Point mutations in a nanobody designed against a YokE-like PH domain-containing protein

The target is a YokE-like PH domain-containing protein from Phycisphaera mikurensis, represented by this sequence: MGGQPPEGEEILAGFDEAFPLLCFTATRMLLGRRRGLFFPSCDVTSVHYREVAGFETLERGGVGRLPLLVVRDTGGVEHDVMPGGRAHLHAAAACLTLGVESTT

The starting nanobody, numbered sequentially along its chain, is: QVQLQESGGGLVQAGGSLRLSCTYSGQSSLILGLGWFRQAPGKERETVATINHYVNTAQYADAVKGRFTISRDNAKDTVYLEMNSLKPEDTAVYYCASTNGFTPYARFDNWGQGTQVTVSS

Here is the predicted structure of the unmutated complex.
Amino acid sequence: MGGQPPEGEEILAGFDEAFPLLCFTATRMLLGRRRGLFFPSCDVTSVHYREVAGFETLERGGVGRLPLLVVRDTGGVEHDVMPGGRAHLHAAAACLTLGVESTT
Amino acid sequence: QVQLQESGGGLVQAGGSLRLSCTYSGQSSLILGLGWFRQAPGKERETVATINHYVNTAQYADAVKGRFTISRDNAKDTVYLEMNSLKPEDTAVYYCASTNGFTPYARFDNWGQGTQVTVSS
């Protein structure tokens, strides 16, 4: 995630304050999760725009009330993303909307 | 909580035109889509037109295609419905609404109070 591009594909937008780390390419959304304490590595989850069944924005209540982007894929999996703040939510939602619209 | 306020309704002759406006405020940072809906007396509320908040993708009910146009001005936090070639069957209370979901899973959870449109023969 940090400092290494995925498999030769250009990253068009990156959200380094997001959890998981969030990137958009021409064809997919990428989510990076840090794994391992001794050998820093990233698990990268890929959701191609054609695999997006829907998404929504919301705020979770309680402590740490932050904007969320919830993306549901065609396999029935939900991907919860905390983009950072409201400006980051706007930018992430716009990127995802444009990506999904490009495949329809 | 998104607050929406419609304006621009009124009485118009068949064949005439009206432009409805809807301003929104509050937690508008969560909005992914906006729409116009209508309810005639004794009928179910129905979708008229919807528009994406970030791109110019709009959808229309078959009954209004070619006559109505939805548009938005995000700088003014406003969505519009331009209604042309109005017919008596367009008579209804028109509501503005917002969703935090992206189609097909959009659920419109925030609603304005409505504005009356009456089209006389």

All structures and binding effects described here are computational predictions, and none was measured in the laboratory.

The first candidate changes S to K at position 29, in CDR1 of the nanobody, where the serine forms a hydrogen bond with R86 in a target helix. The result is a predicted loss, and the starting design is kept. The mutant cannot be placed on the target with confidence, so its contacts are unknown. Plausibly, the long, positively charged lysine is repelled by an arginine that the small, neutral serine can approach.

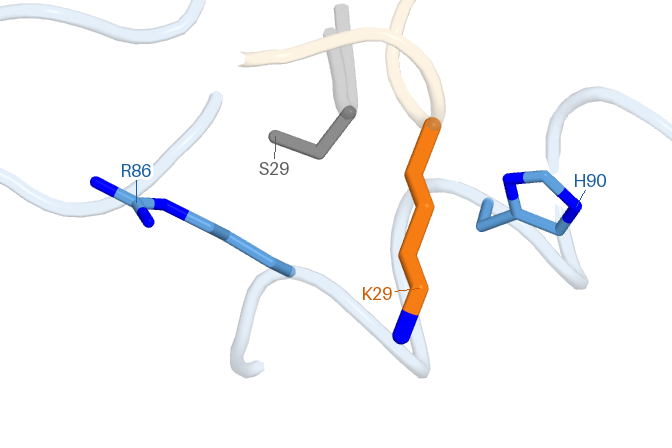
The S to K mutation at position 29 near target R86 and H90, with the old side chain in gray, the new one in orange and target residues in blue. The close-ups each come from a single predicted structure, whose polar contacts are dashed; the text follows the consensus of the predictions, so the two can differ.

The next mutation is L to F at position 32, also in CDR1. This leucine rests against F55, E56 and T57, consecutive residues of a target strand. The candidate is predicted to bind worse, and no reliable binding arrangement emerges. Phenylalanine is hydrophobic like leucine, but its larger, rigid ring may not fit the space beside the strand.

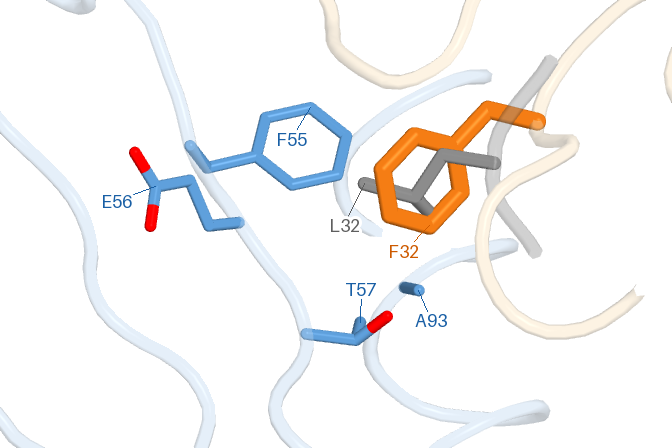
The L to F mutation at position 32, shown with target F55, E56, T57 and A93.

In CDR3, a candidate substitutes F to L at position 102. The phenylalanine pairs its backbone with that of target F55 through a hydrogen bond, and it lies against target F55, V100 and E101, bridging strand and helix. Predicted affinity falls, and the geometry of the complex becomes uncertain. Leucine could in principle make the same backbone bond, so the likelier cause is the removal of a broad aromatic ring that fills this junction.

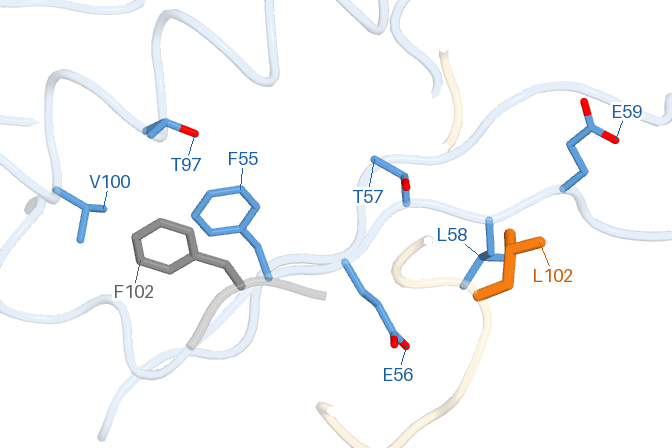
The F to L mutation at position 102, overlaid on the starting pose, with target residues including F55, T97 and V100.

Turning to CDR2, the mutation H to Y at position 53 replaces a histidine that only grazes target H90. This candidate underperforms in silico and yields no trustworthy model of the complex. The old contact is too marginal to explain the result, although the larger ring might crowd the target helix or disturb its own loop.

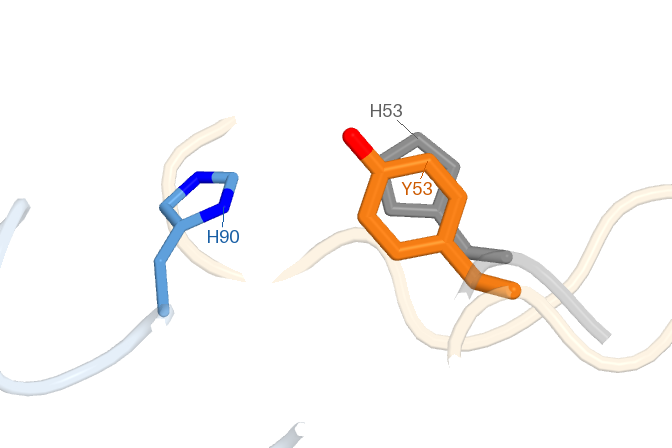
The H to Y mutation at position 53, overlaid on the starting pose beside target H90.

Another CDR2 candidate carries V to M at position 55. The valine sits against T97, L98 and E101 on the target helix. The predicted effect is negative, again without a well-defined placement on the target. A compact, branched side chain may suit this helical surface better than the longer and more flexible methionine.

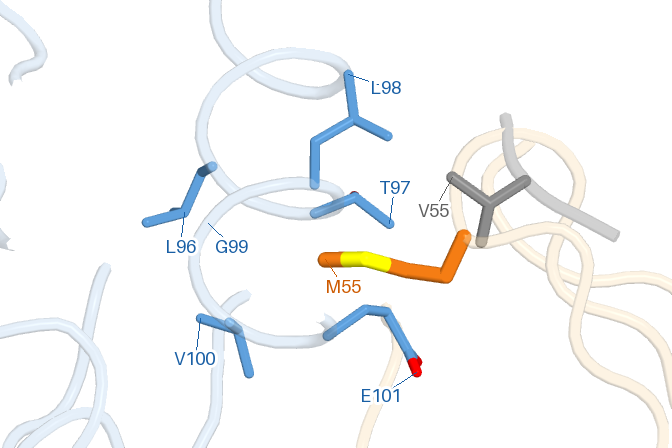
The V to M mutation at position 55, overlaid on the starting pose, with target residues including T97, L98 and E101.

The mutation G to N at position 101 adds a side chain to a CDR3 residue that has only glancing contact with target F55 and E56. Predicted binding is essentially unchanged, and the starting design remains the best design so far. The asparagine settles against target E56, so there appears to be room here, but the added contact brings no evident benefit.

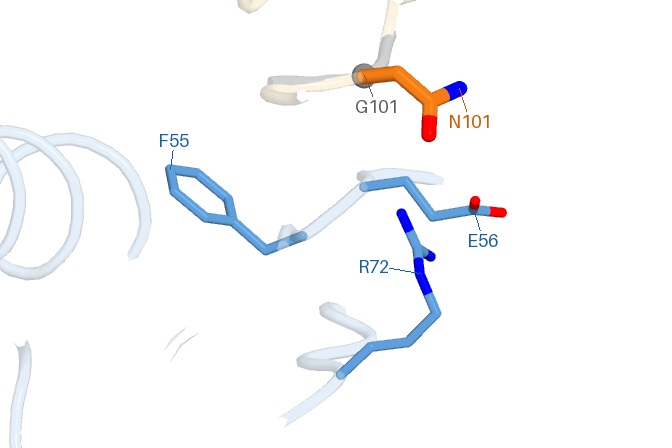
The G to N mutation at position 101, shown with target F55, E56 and R72.

Returning to CDR1, a candidate changes L to Y at position 32, the leucine that lies along target F55, E56 and T57. It is predicted to bind worse, and its position on the target is unresolved. Tyrosine and phenylalanine thus behave alike here, which suggests that the difficulty is the bulk or shape of the ring, with or without a hydroxyl group.

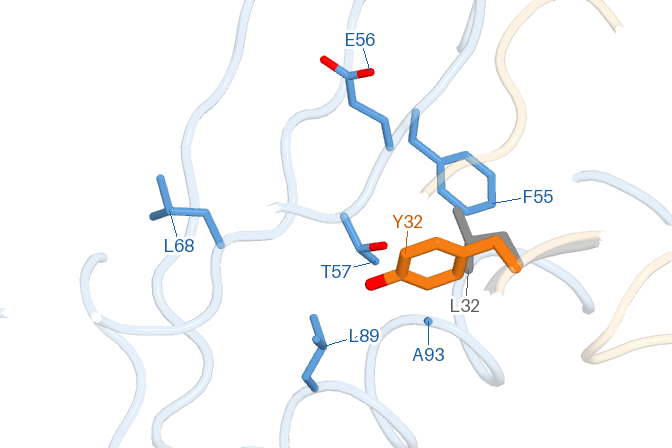
The L to Y mutation at position 32, overlaid on the starting pose, with target F55, E56, T57, L68, L89 and A93.

The following candidate has T to G at position 103 in CDR3, where the threonine just brushes target A53 in the strand. The outcome is a large predicted gain, and this becomes the best design so far. The glycine makes the same faint contact with A53, so the contacts do not account for the effect. One possibility is that glycine, which can adopt backbone angles unfavorable to threonine, lets the loop lie more comfortably against the strand.

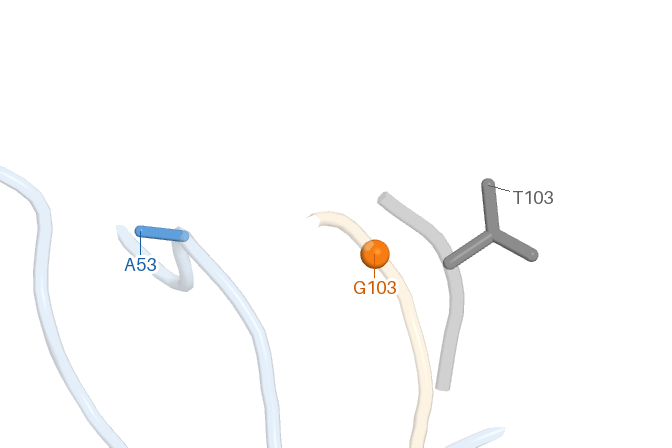
The T to G mutation at position 103 beside target A53.

With G103 in place, the next mutation is F to Y at position 102. The phenylalanine is the residue that hydrogen bonds to the backbone of target F55 and nestles among target F55, V100 and E101. Predicted affinity rises, and the candidate carrying both G103 and Y102 becomes the best design so far. Tyrosine retains all of these contacts and adds a hydrogen bond to target E101. Taken with the leucine result, this suggests that the site needs an aromatic ring and rewards a hydroxyl that can reach the glutamate.

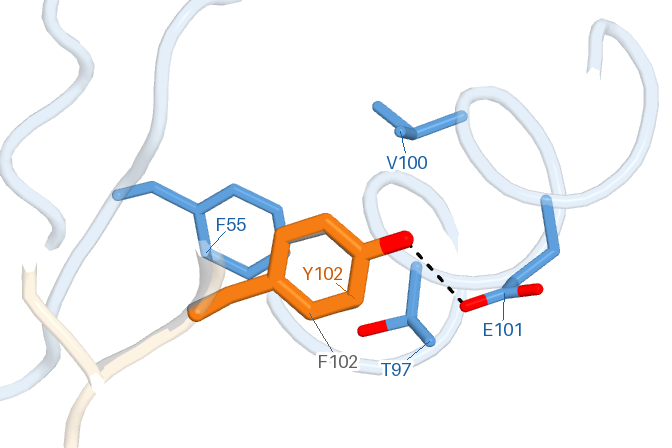
The F to Y mutation at position 102, shown with target F55, T97, V100 and E101.

On this background, a candidate changes Y to L at position 54 in CDR2. The tyrosine forms a hydrogen bond with target H90 and covers H90, A93, A94 and T97 along the helix. The mutation gives a predicted loss and is not kept. Leucine reaches only the alanines A93 and A94, while nanobody V55 and Y102 both lose their close packing with target E101. The tyrosine probably matters both for its reach across the helix and for holding neighboring parts of the interface in position.

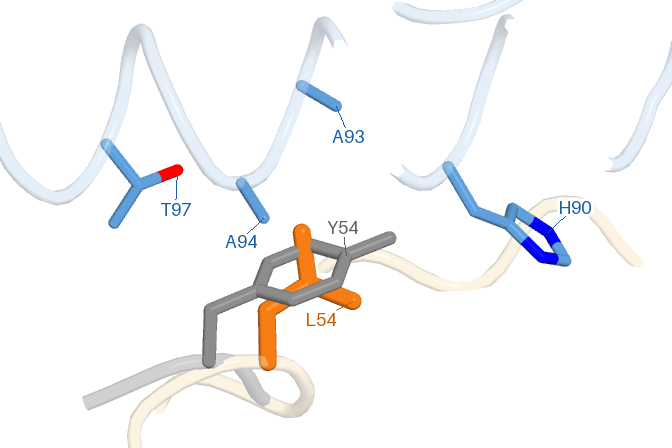
The Y to L mutation at position 54, shown with target H90, A93, A94 and T97.

The mutation N to E at position 100 alters a CDR3 residue that pairs backbone to backbone with target T57 and makes a further hydrogen bond to the same residue. The candidate underperforms the best design so far in silico. Glutamate keeps the backbone pairing but loses the additional bond. Unlike asparagine, its side chain cannot ordinarily donate a hydrogen bond, and its charge may be unwelcome on a strand that already carries the acidic E56 and E59.

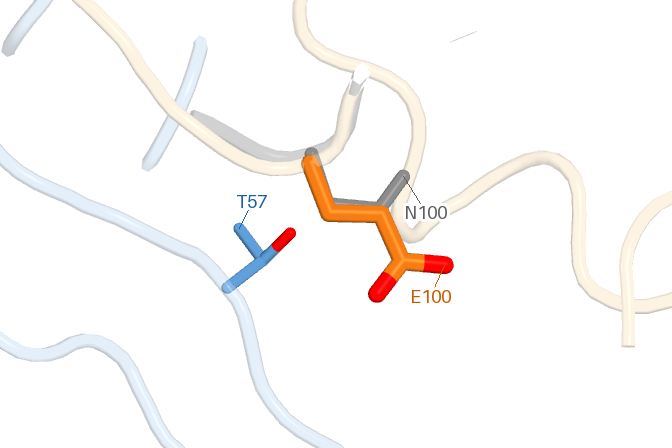
The N to E mutation at position 100 beside target T57.

A further candidate makes the change G to S at position 101, where the glycine skims target F55 and E56. The predicted effect is neutral, and glycine stays. Serine touches the same residues just as lightly, while nanobody Y105 loses its contact with target R72. As with asparagine, a small polar side chain seems to be tolerated without being useful.

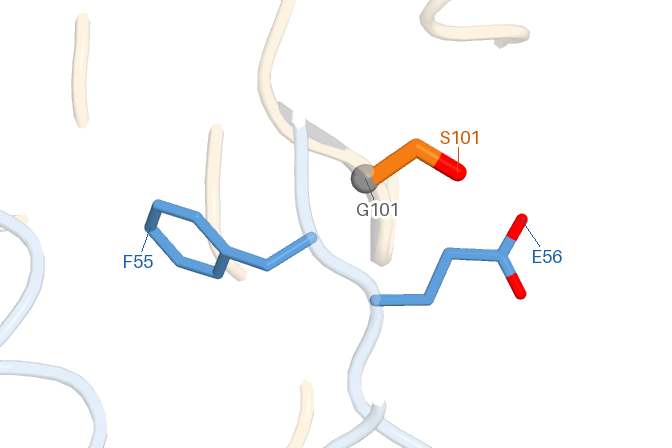
The G to S mutation at position 101, shown with target F55 and E56.

Further along CDR3, the mutation Y to M at position 105 replaces a tyrosine that leans on target G54 and R72. Predicted affinity holds steady, and the mutation is not carried forward. Methionine keeps the contact with G54 and exchanges R72 for target F55 and E56. The new contacts may offset the old one, or this position may simply contribute little.

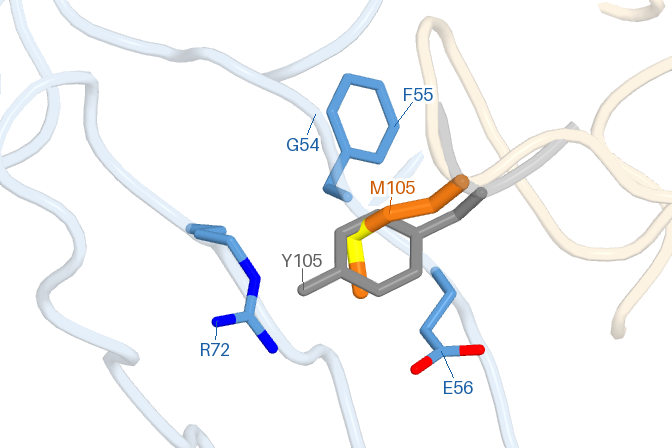
The Y to M mutation at position 105, shown with target G54, F55, E56 and R72.

In CDR2, a candidate carries T to S at position 57 of the nanobody. This threonine sits against target E101 and forms a hydrogen bond with it. The candidate is predicted to bind about as well as the best design so far, which is retained. Serine has only a marginal contact with E101, implying that the threonine's bond is dispensable, perhaps because nanobody Y102 also engages this glutamate.

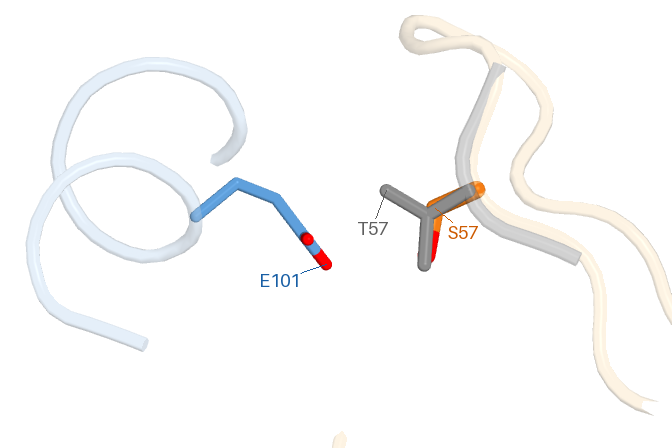
The T to S mutation at nanobody position 57 beside target E101.

The mutation F to Y at position 108 concerns a CDR3 residue with no persistent contact with the target. There is no appreciable predicted gain or loss, and phenylalanine is kept. The tyrosine also stays clear of the target, so its hydroxyl presumably has no partner across the interface.

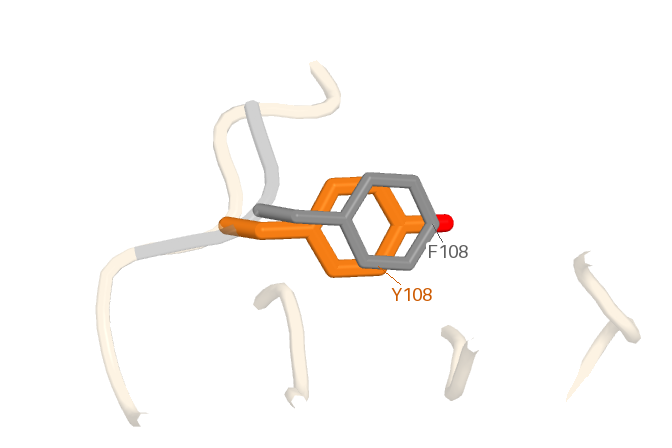
The F to Y mutation at position 108, with no target residue near enough to be drawn.

Another candidate changes Y to F at position 105, removing the hydroxyl from the ring that contacts target G54 and R72. In silico it performs on a par with the best design so far, and the tyrosine remains. Phenylalanine no longer contacts R72 and only brushes G54. Together with the methionine result, this suggests that predicted binding depends little on the particular contacts made here.

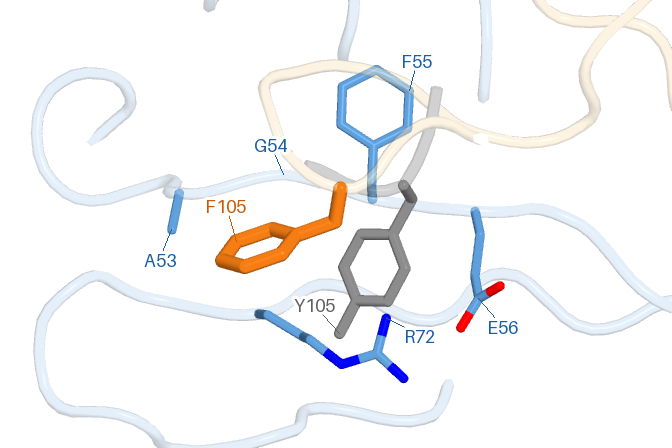
The Y to F mutation at position 105, shown with target A53, G54, F55, E56 and R72.

The mutation V to P at position 55 replaces the CDR2 valine that rests on target T97, L98 and E101. Predicted affinity falls sharply, and the mutation is rejected. Proline keeps those contacts, and nanobody H53 now presses against target H90, but nanobody Y54 loses its hydrogen bond to H90 and its contacts with target A93 and T97. The constrained proline backbone probably reshapes the loop and displaces the tyrosine. With the methionine result, this indicates that valine may suit the site in both side-chain size and backbone geometry.

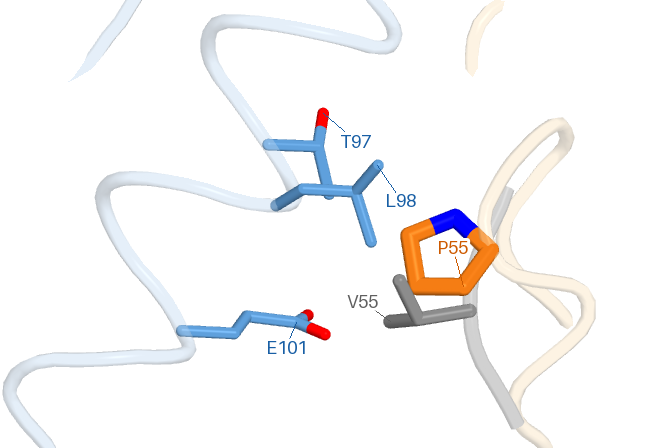
The V to P mutation at position 55, shown with target T97, L98 and E101.

The best design overall combines T to G at position 103 with F to Y at position 102. It shows a large predicted gain over the starting nanobody, and its interface is modelled with moderate confidence. Its sequence is: QVQLQESGGGLVQAGGSLRLSCTYSGQSSLILGLGWFRQAPGKERETVATINHYVNTAQYADAVKGRFTISRDNAKDTVYLEMNSLKPEDTAVYYCASTNGYGPYARFDNWGQGTQVTVSS

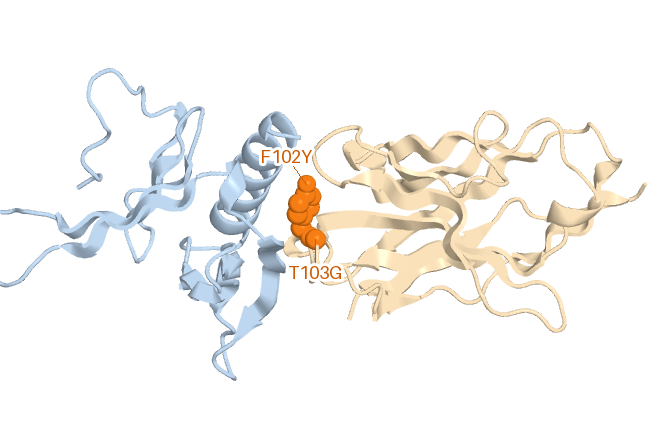
The final complex, with the target in pale blue, the nanobody in pale orange and the side chains that differ from the start as orange spheres.

The predictions favor a binder that grips the target's strand and the adjacent helix together. Along the strand, nanobody N100 and Y102 pair with the backbone of target T57 and F55, and asparagine is preferred to glutamate at position 100. Nanobody L32 lies against target F55 to T57 and does better as leucine than as an aromatic residue. Nanobody L30 covers target T57 to E59, Q27 hydrogen bonds to target E59, and P104 contacts target A53, although these positions were not varied.

On the helix, the predictions favor tyrosine at nanobody position 54, spanning target H90 to T97, and a compact valine at position 55. Between helix and strand, position 102 calls for an aromatic ring, preferably a tyrosine that can hydrogen bond to target E101, and glycine is strongly favored over threonine beside it at position 103. Nanobody positions 57, 101, 105 and 108 tolerate the substitutions tried without predicted benefit. The changes to avoid, on this computed evidence, are lysine at position 29 near target R86, larger rings at positions 32 and 53, leucine in place of the aromatic residues at positions 54 and 102, glutamate at position 100, and methionine or especially proline at position 55.